User: Which sequences are we starting from?

Model: The target is a viral metagenome protein with a copper/zinc superoxide dismutase domain: MKAVCVLTNNIDKKIKGYIEFIEKSNLTIVKVKITGLEPGYHGMHVHEYGDLREGCSSLCSHFNPYNTNHGSPLNTKNNRHIGDLGNLFADKMGIVDYTFTDKLIKLKGKANIIGRSLVIHENFDDLGLGGIDLNTGIIIDNEIREESLKTGNAGRRIACGIIGWAK

The starting minibinder has 89 residues: MSKQEKQIKKMAEIKKEAKKIFRKLLDELLAKKNPSSQTRNFKNRLVRLFEYVEYAFVMFVQSGKKSDLKAFLERIDEFLDLVDIIKSQ

Structure prediction before any mutation:
């Protein structure tokens, strides 16, 4: 089974691209092809709704059917949102051409992403480590920590689209 | 210093060396003009695997568990395997 999200609601016209999802037996292959991004890291998440009536803002929160905290794609299902797909890295030309796999997103069942949305963020996703000193593991900022467990501090939604069936 | 503190210090040195390798290789990939699709994919894979090294290190430092130490070392091995693959291209 295949799905695709074309980035149709972008704050900058130069942002163009799509994300393809290919469900296999025990994982989903995610293929990302985007141009026009600012160079560097960008958080990418599946958001709960496919409602573009207010642009990317009406897509609401990360897709979180198991009511967990925000985390890394490396985490088990109890320690991430289903929609937590981590970071993309845009090169100096603003291009992402990246294929990875995810074990939790599906095109069926409770983790089904069809009819939901994909959002590209302005900033990097801190992967649920926000407010933590990466060398000591000590919490150093409580406000950043709290937001890390909700959104990963990824910031503004700069591009989004609806996830639909593909041939 | 305690046995636990010595182990954390040793693992921090391993992460520090991996970070040097990560920065050097990423800079080399970023310096290429007109990168191929494969080069772009390698950049993202490298970044993601190093993010996993950082995550697993924090988990180990916070818990002190042997299972988290093992997970950290596995992320280091996976990262270094990718480094070897990229350099062999």
């Amino acid at each position: 089974m295949k799905a695709v999200c074309v980035l149709t609601n972008n704050i900058d016209k130069k942002i163009k691209g799509y994300i393809e999802f290919i469900e296999k037996s025990n994982l989903t292959i995610v293929k990302v092809k985007i141009t026009g991004l600012e160079p560097g890291y960008h958080g990418m998440h599946v958001h709960e709704y496919g409602d573009l009536r207010e642009g990317c803002s009406s897509l609401c929160s990360h897709f979180n059917p198991y009511n967990t905290n925000h985390g890394s794609p490396l985490n088990t299902k109890n320690n991430r949102h289903i929609g937590d797909l981590g970071n993309l890295f845009a090169d100096k030309m603003g291009i992402v051409d990246y294929t990875f796999t995810d074990k939790l997103i599906k095109l069926k069942g409770k983790a089904n992403i069809i009819g939901r949305s994909l959002v590209i963020h302005e900033n990097f996703d801190d992967l649920g480590l926000g407010g933590i000193d990466l060398n000591t593991g000590i919490i150093i900022d409580n406000e950043i920590r709290e937001e890390s467990l909700k959104t990963g501090n990824a910031g503004r939604r700069i591009a989004c689209g609806i996830i639909g069936w593909a041939k | 210093m305690s046995k636990q503190e010595k182990q954390i210090k040793k693992m921090a040195e391993i992460k520090k060396e991996a970070k040097k390798i990560f920065r050097k290789l990423l800079d080399e990939l970023l310096a290429k003009k007109n990168p191929s699709s494969q080069t772009r994919n390698f950049k993202n894979r490298l970044v993601r695997l190093f993010e996993y090294v950082e995550y697993a290190f924090v988990m180990f430092v916070q818990s002190g568990k042997k299972s988290d130490l093992k997970a950290f070392l596995e992320r280091i091995d996976e990262f270094l395997d990718l480094v070897d693959i990229i350099k062999s291209q």

All structures and binding effects here are predicted from modelled interfaces, not measured.

User: Where does it sit?

Model: The binder's second helix lies across target strands bearing Phe89, Asp91 and Tyr98, and reaches target loops around Leu74 and Leu127 to Gly137. Its first and third helices add contacts.

User: What does the first round, Glu51Asp + Tyr52Asn + Glu54Lys, do?

Model: Predicted binding is stronger, making this the best design so far. All three mutations lie on the second helix. The shorter Asp51 still hydrogen-bonds to target Asn87 and meets Leu127, Asn52 still touches target Leu74, and Lys54 gives up a faint contact with target Leu134. These contacts don't explain the gain.

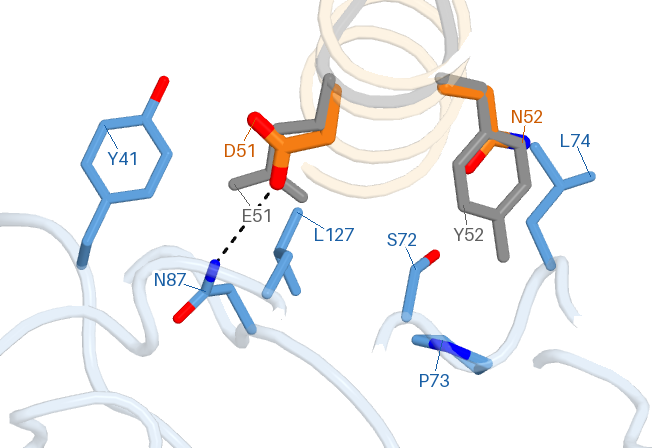
Glu51Asp and Tyr52Asn near target Asn87 and Leu74, with old side chains gray, new ones orange and target residues blue. Only one of the repeated predictions is pictured each time, with dashes for its possible hydrogen bonds; the discussion ignores those that don't recur across predictions.

User: Building on that, Arg48Asp + Asp51Glu + Gln62Thr?

Model: Predicted affinity decreases sharply, and no reliable pose emerges. Binder Arg48 normally hydrogen-bonds to the target backbone at Leu85 and Asn87, which a short, acidic aspartate probably cannot do. Binder Gln62's bond to target Gly137 is also at risk.

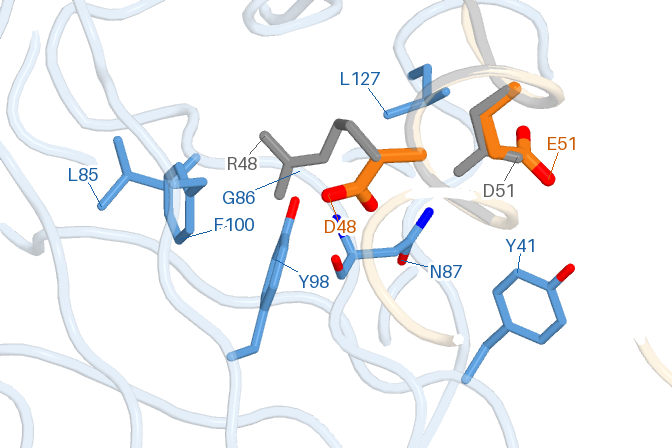
Arg48Asp and Asp51Glu near target Leu85 and Asn87, overlaid on the earlier pose.

User: Leu30Phe + Arg40Gln?

Model: The pair badly underperforms in silico, leaving the binder's placement uncertain. Neutral glutamine cannot form Arg40's salt bridge with target Asp91, and phenylalanine may crowd target Phe89, where the first helix's Leu30 rests.

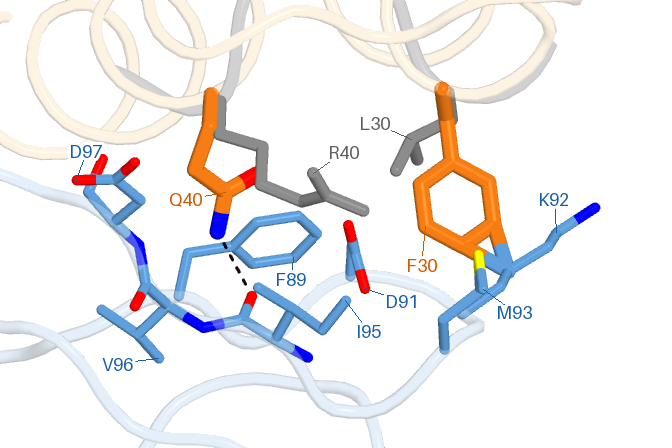
Arg40Gln and Leu30Phe near target Asp91 and Phe89.

User: What about Arg40His + Asn44Phe + Arg48Tyr?

Model: Predicted binding is far weaker, with no dependable pose. Rings replace three polar side chains that bond to the target's strands, including Asn44, which hydrogen-bonds to the backbone of target Phe89. Any of them could be responsible.

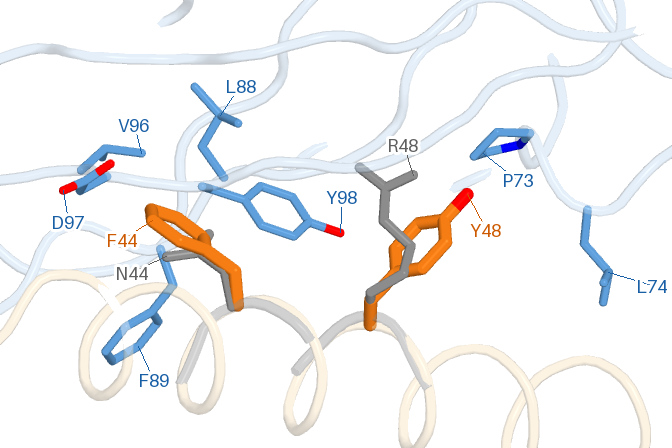
Arg48Tyr and Asn44Phe near target Phe89 and Tyr98, overlaid on the earlier pose.

User: Asn44Phe + Tyr55Trp?

Model: This is predicted to diminish binding greatly. Phe44 lies against target Tyr98 and Phe100 but loses the backbone bond, while Trp55 loses tyrosine's hydrogen bond to target Asn75. Binder Ser37 and Asn41 also release target Asp97. Added bulk apparently cannot replace these polar links.

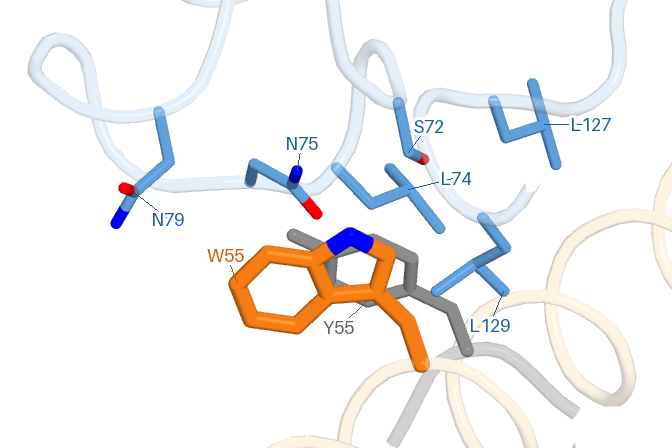
Tyr55Trp near target Asn75, Asn79 and Leu129.

User: Leu26Phe + Leu30Phe + Asn44Arg?

Model: Predicted affinity falls steeply, and the pose is unresolved. All three original residues touch target Phe89, so enlarging them together may overfill that area.

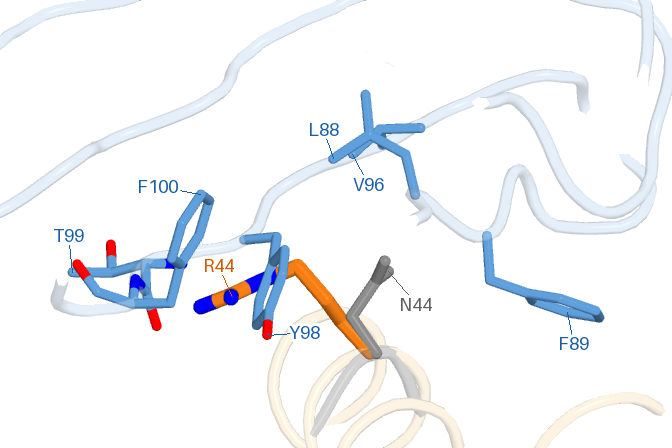
Asn44Arg near target Phe89 and Tyr98, overlaid on the earlier pose.

User: Glu13Ala + Arg75Gln?

Model: Predicted binding is essentially unchanged, so neither is kept. Binder position 13 has no lasting target contact, and Gln75 on the third helix touches target Leu74 as arginine does.

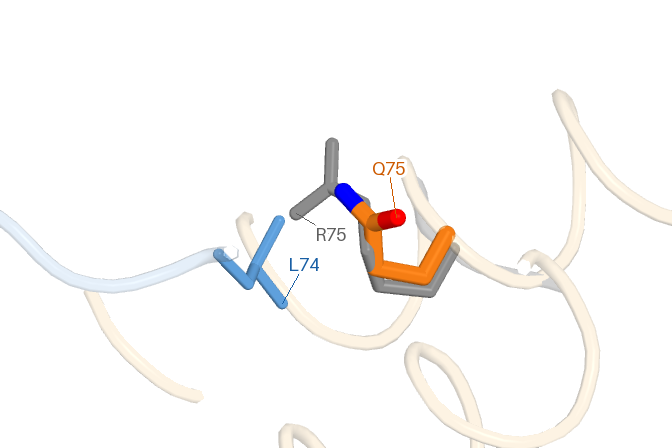
Arg75Gln beside target Leu74.

User: How does Leu26Arg + Leu30Ile + Gln62Pro fare?

Model: It underperforms in silico by a wide margin. Ile30 stays against target Phe89, but charged Arg26 leaves that ring and only grazes target Tyr41. Pro62 loses the bond to target Gly137 and may distort the helix. Binder Lys43's salt bridge to target Asp91 also disappears.

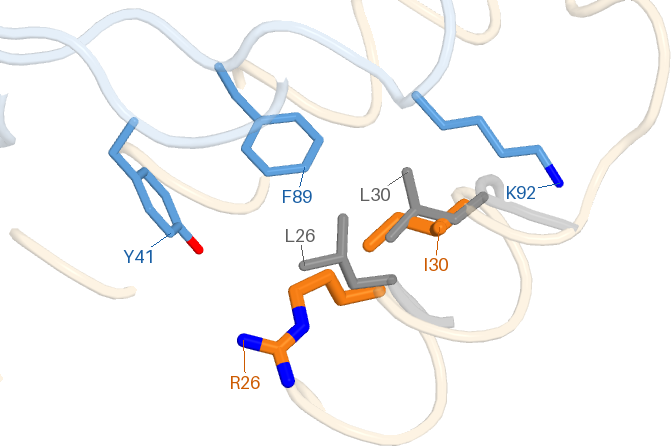
Leu30Ile and Leu26Arg near target Phe89 and Tyr41.

User: Asp51Leu + Lys54Asn?

Model: Predicted binding is much weaker, without a trustworthy pose. Leucine cannot make Asp51's hydrogen bond to target Asn87, and asparagine suits helices less than lysine, but neither cause is isolated.

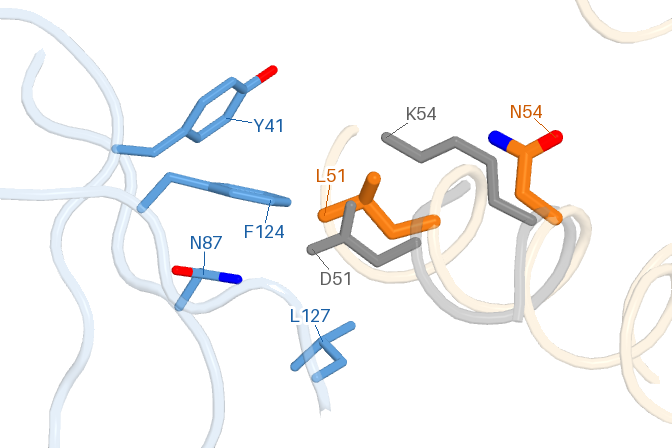
Asp51Leu and Lys54Asn near target Asn87 and Leu127.

User: Phe22Tyr + Asn52Glu + Lys54Ile?

Model: Predicted affinity decreases markedly. Tyr22 gains a hydrogen bond to target Tyr41, Ile54 reaches target Leu134, and Glu52 still meets target Leu74. However, binder Leu26 leaves target Phe89, and binder Asn41 loses target Asp97 and Tyr98. The new contacts may come at the cost of the fit along the strands.

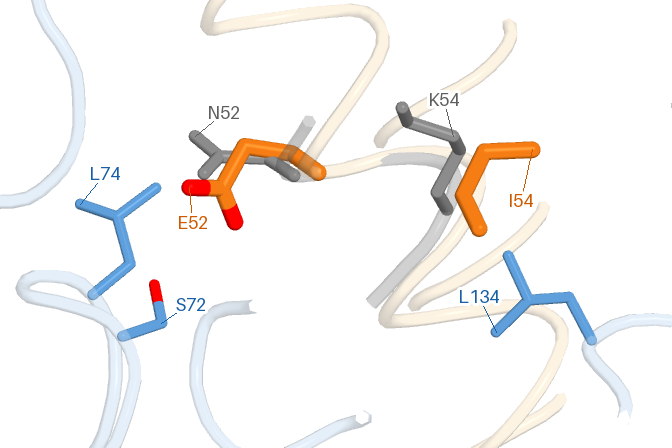
Asn52Glu and Lys54Ile near target Leu74 and Leu134.

User: Met1Leu + Lys43Leu?

Model: The pair is predicted to boost binding and becomes the best design so far. Leu43, on the second helix, trades a salt bridge with target Asp91 for packing against Phe89 and Asp91. Binder Arg40 keeps its own bridge and now packs against that aspartate too. Position 1 lacks stable target contact, so nonpolar cover for Phe89 is the likelier cause.

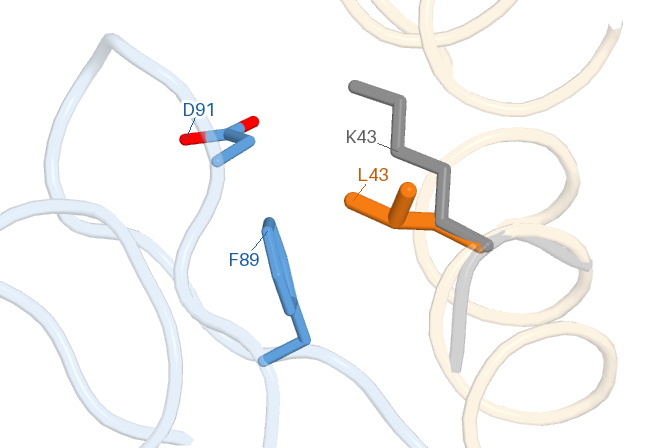
Lys43Leu beside target Phe89 and Asp91.

User: From there, Asn44Pro + Arg75Glu?

Model: Predicted binding is far weaker. Glu75 still touches target Leu74, but Pro44 loses both the bond and the packing with target Phe89, and may kink the helix. Binder Ser37's bond to target Asp97 goes too.

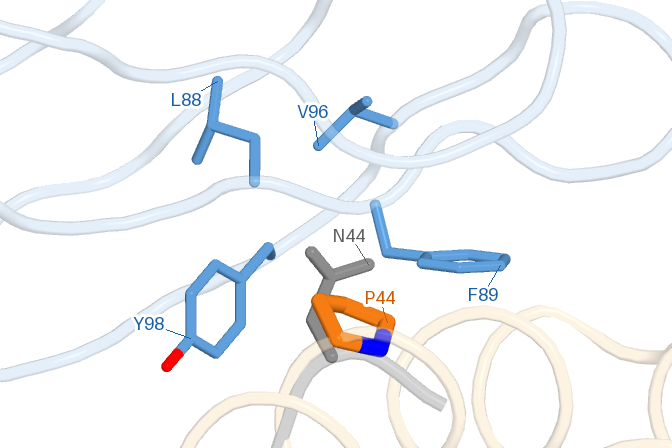
Asn44Pro near target Phe89 and Tyr98.

User: Leu30Lys + Val47Ala + Asn52Gln?

Model: This underperforms in silico. Lys30 keeps target Phe89 but loses Asp91, while the smaller Ala47 retains target Tyr41 but loses Phe89. Gln52 still meets target Leu74, and binder Asp51's bond to target Asn87 vanishes. Poorer nonpolar packing around Phe89 plausibly contributes.

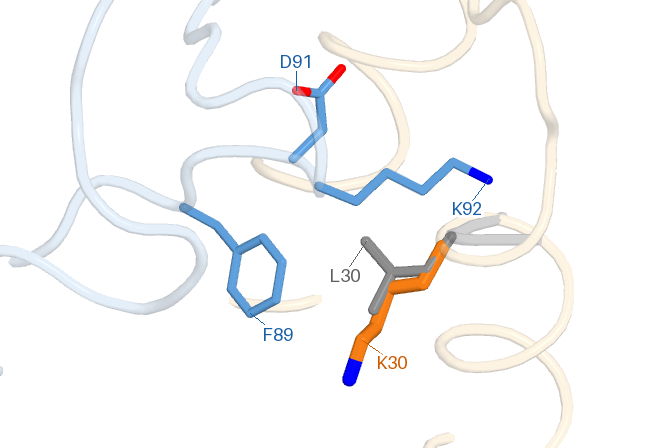
Leu30Lys near target Phe89, Asp91 and Lys92.

User: Arg45Glu + Asp51Leu?

Model: Predicted affinity holds about level, so neither is adopted. Glu45 hydrogen-bonds to target Tyr98, which arginine only brushes. Leu51 swaps its bond with target Asn87 for packing on Asn87, Phe124 and Leu127. That bond seems dispensable here, so the earlier decline with Leu51 may reflect Lys54Asn or the different background.

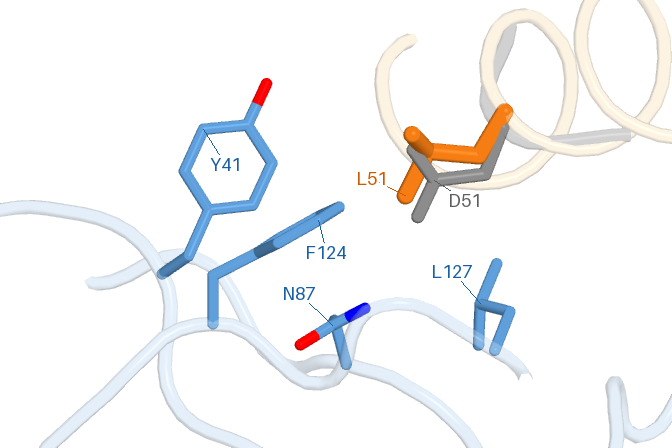
Asp51Leu near target Asn87, Phe124 and Leu127.

User: Asn44Met + Arg45Leu + Tyr55Ile?

Model: These are predicted to diminish binding substantially. Met44 loses target Phe89, Leu45 makes no lasting target contact, and Ile55 shifts to target Leu74 and Leu127, giving up the Asn75 hydrogen bond. Both bonds to target Asp97 also disappear, suggesting that nonpolar replacements unsettle the helix's position.

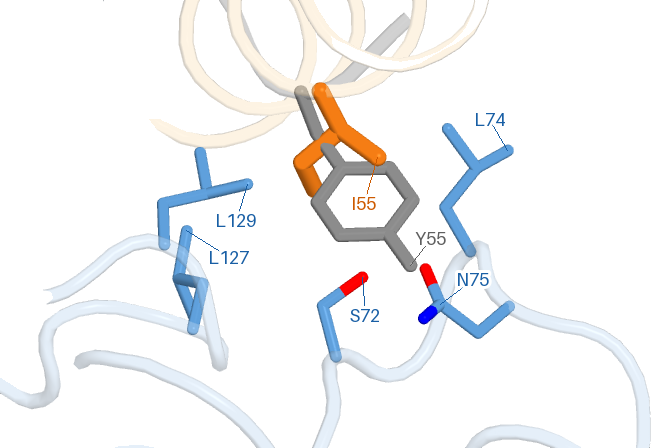
Tyr55Ile near target Leu74, Asn75 and Leu127.

User: Arg75Gln + Ser88Ala?

Model: Predicted binding is about the same, and neither is retained. Gln75 again preserves the contact with target Leu74, while binder position 88 makes no consistent target contact.

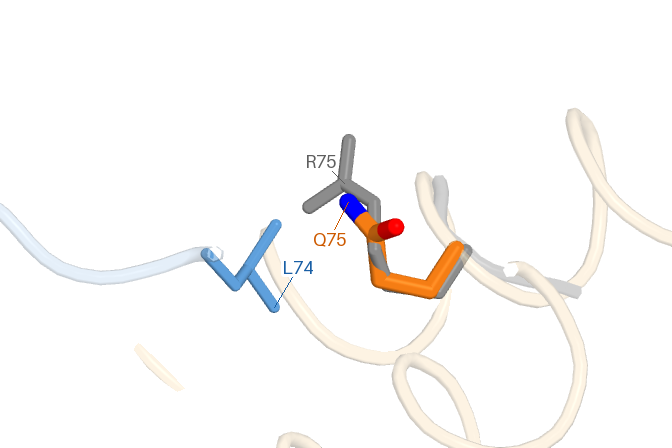
Arg75Gln next to target Leu74.

User: Which design comes out best overall?

Model: The one carrying Met1Leu + Lys43Leu + Glu51Asp + Tyr52Asn + Glu54Lys. Its predicted binding is far stronger than the start's, and its interface is modelled with confidence: LSKQEKQIKKMAEIKKEAKKIFRKLLDELLAKKNPSSQTRNFLNRLVRLFDNVKYAFVMFVQSGKKSDLKAFLERIDEFLDLVDIIKSQ

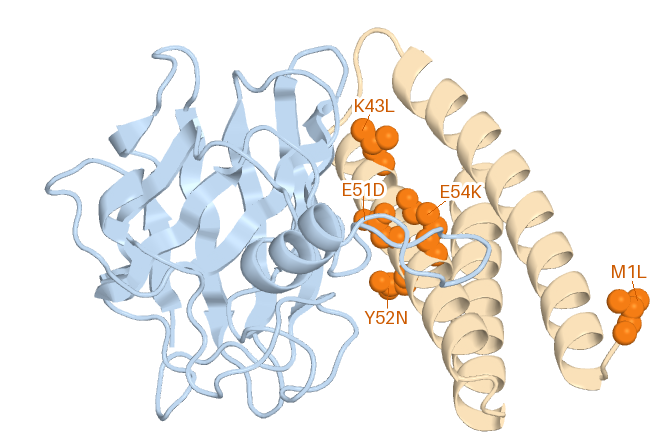
The final complex, with the target pale blue, the binder pale orange and mutated side chains as orange spheres.

User: What does this target want from a binder?

Model: The predictions favor nonpolar, aliphatic side chains around target Phe89, supplied by binder Leu26, Leu30, Leu43 and Val47. They also favor keeping the polar anchors: Arg40 for target Asp91, Ser37 and Asn41 for target Asp97, and Asn44 and Arg48 for the target backbone. At the target's loops, they favor retaining binder Tyr55 against Asn75 and Gln62 against Gly137. Binder position 75 tolerates glutamine, and position 51 can take aspartate or, in one setting, leucine.

They argue against prolines in the second helix, bulky or charged replacements at 26 and 30, and replacing Asn44. Every round tests mutations together, so these single-position preferences remain inferences.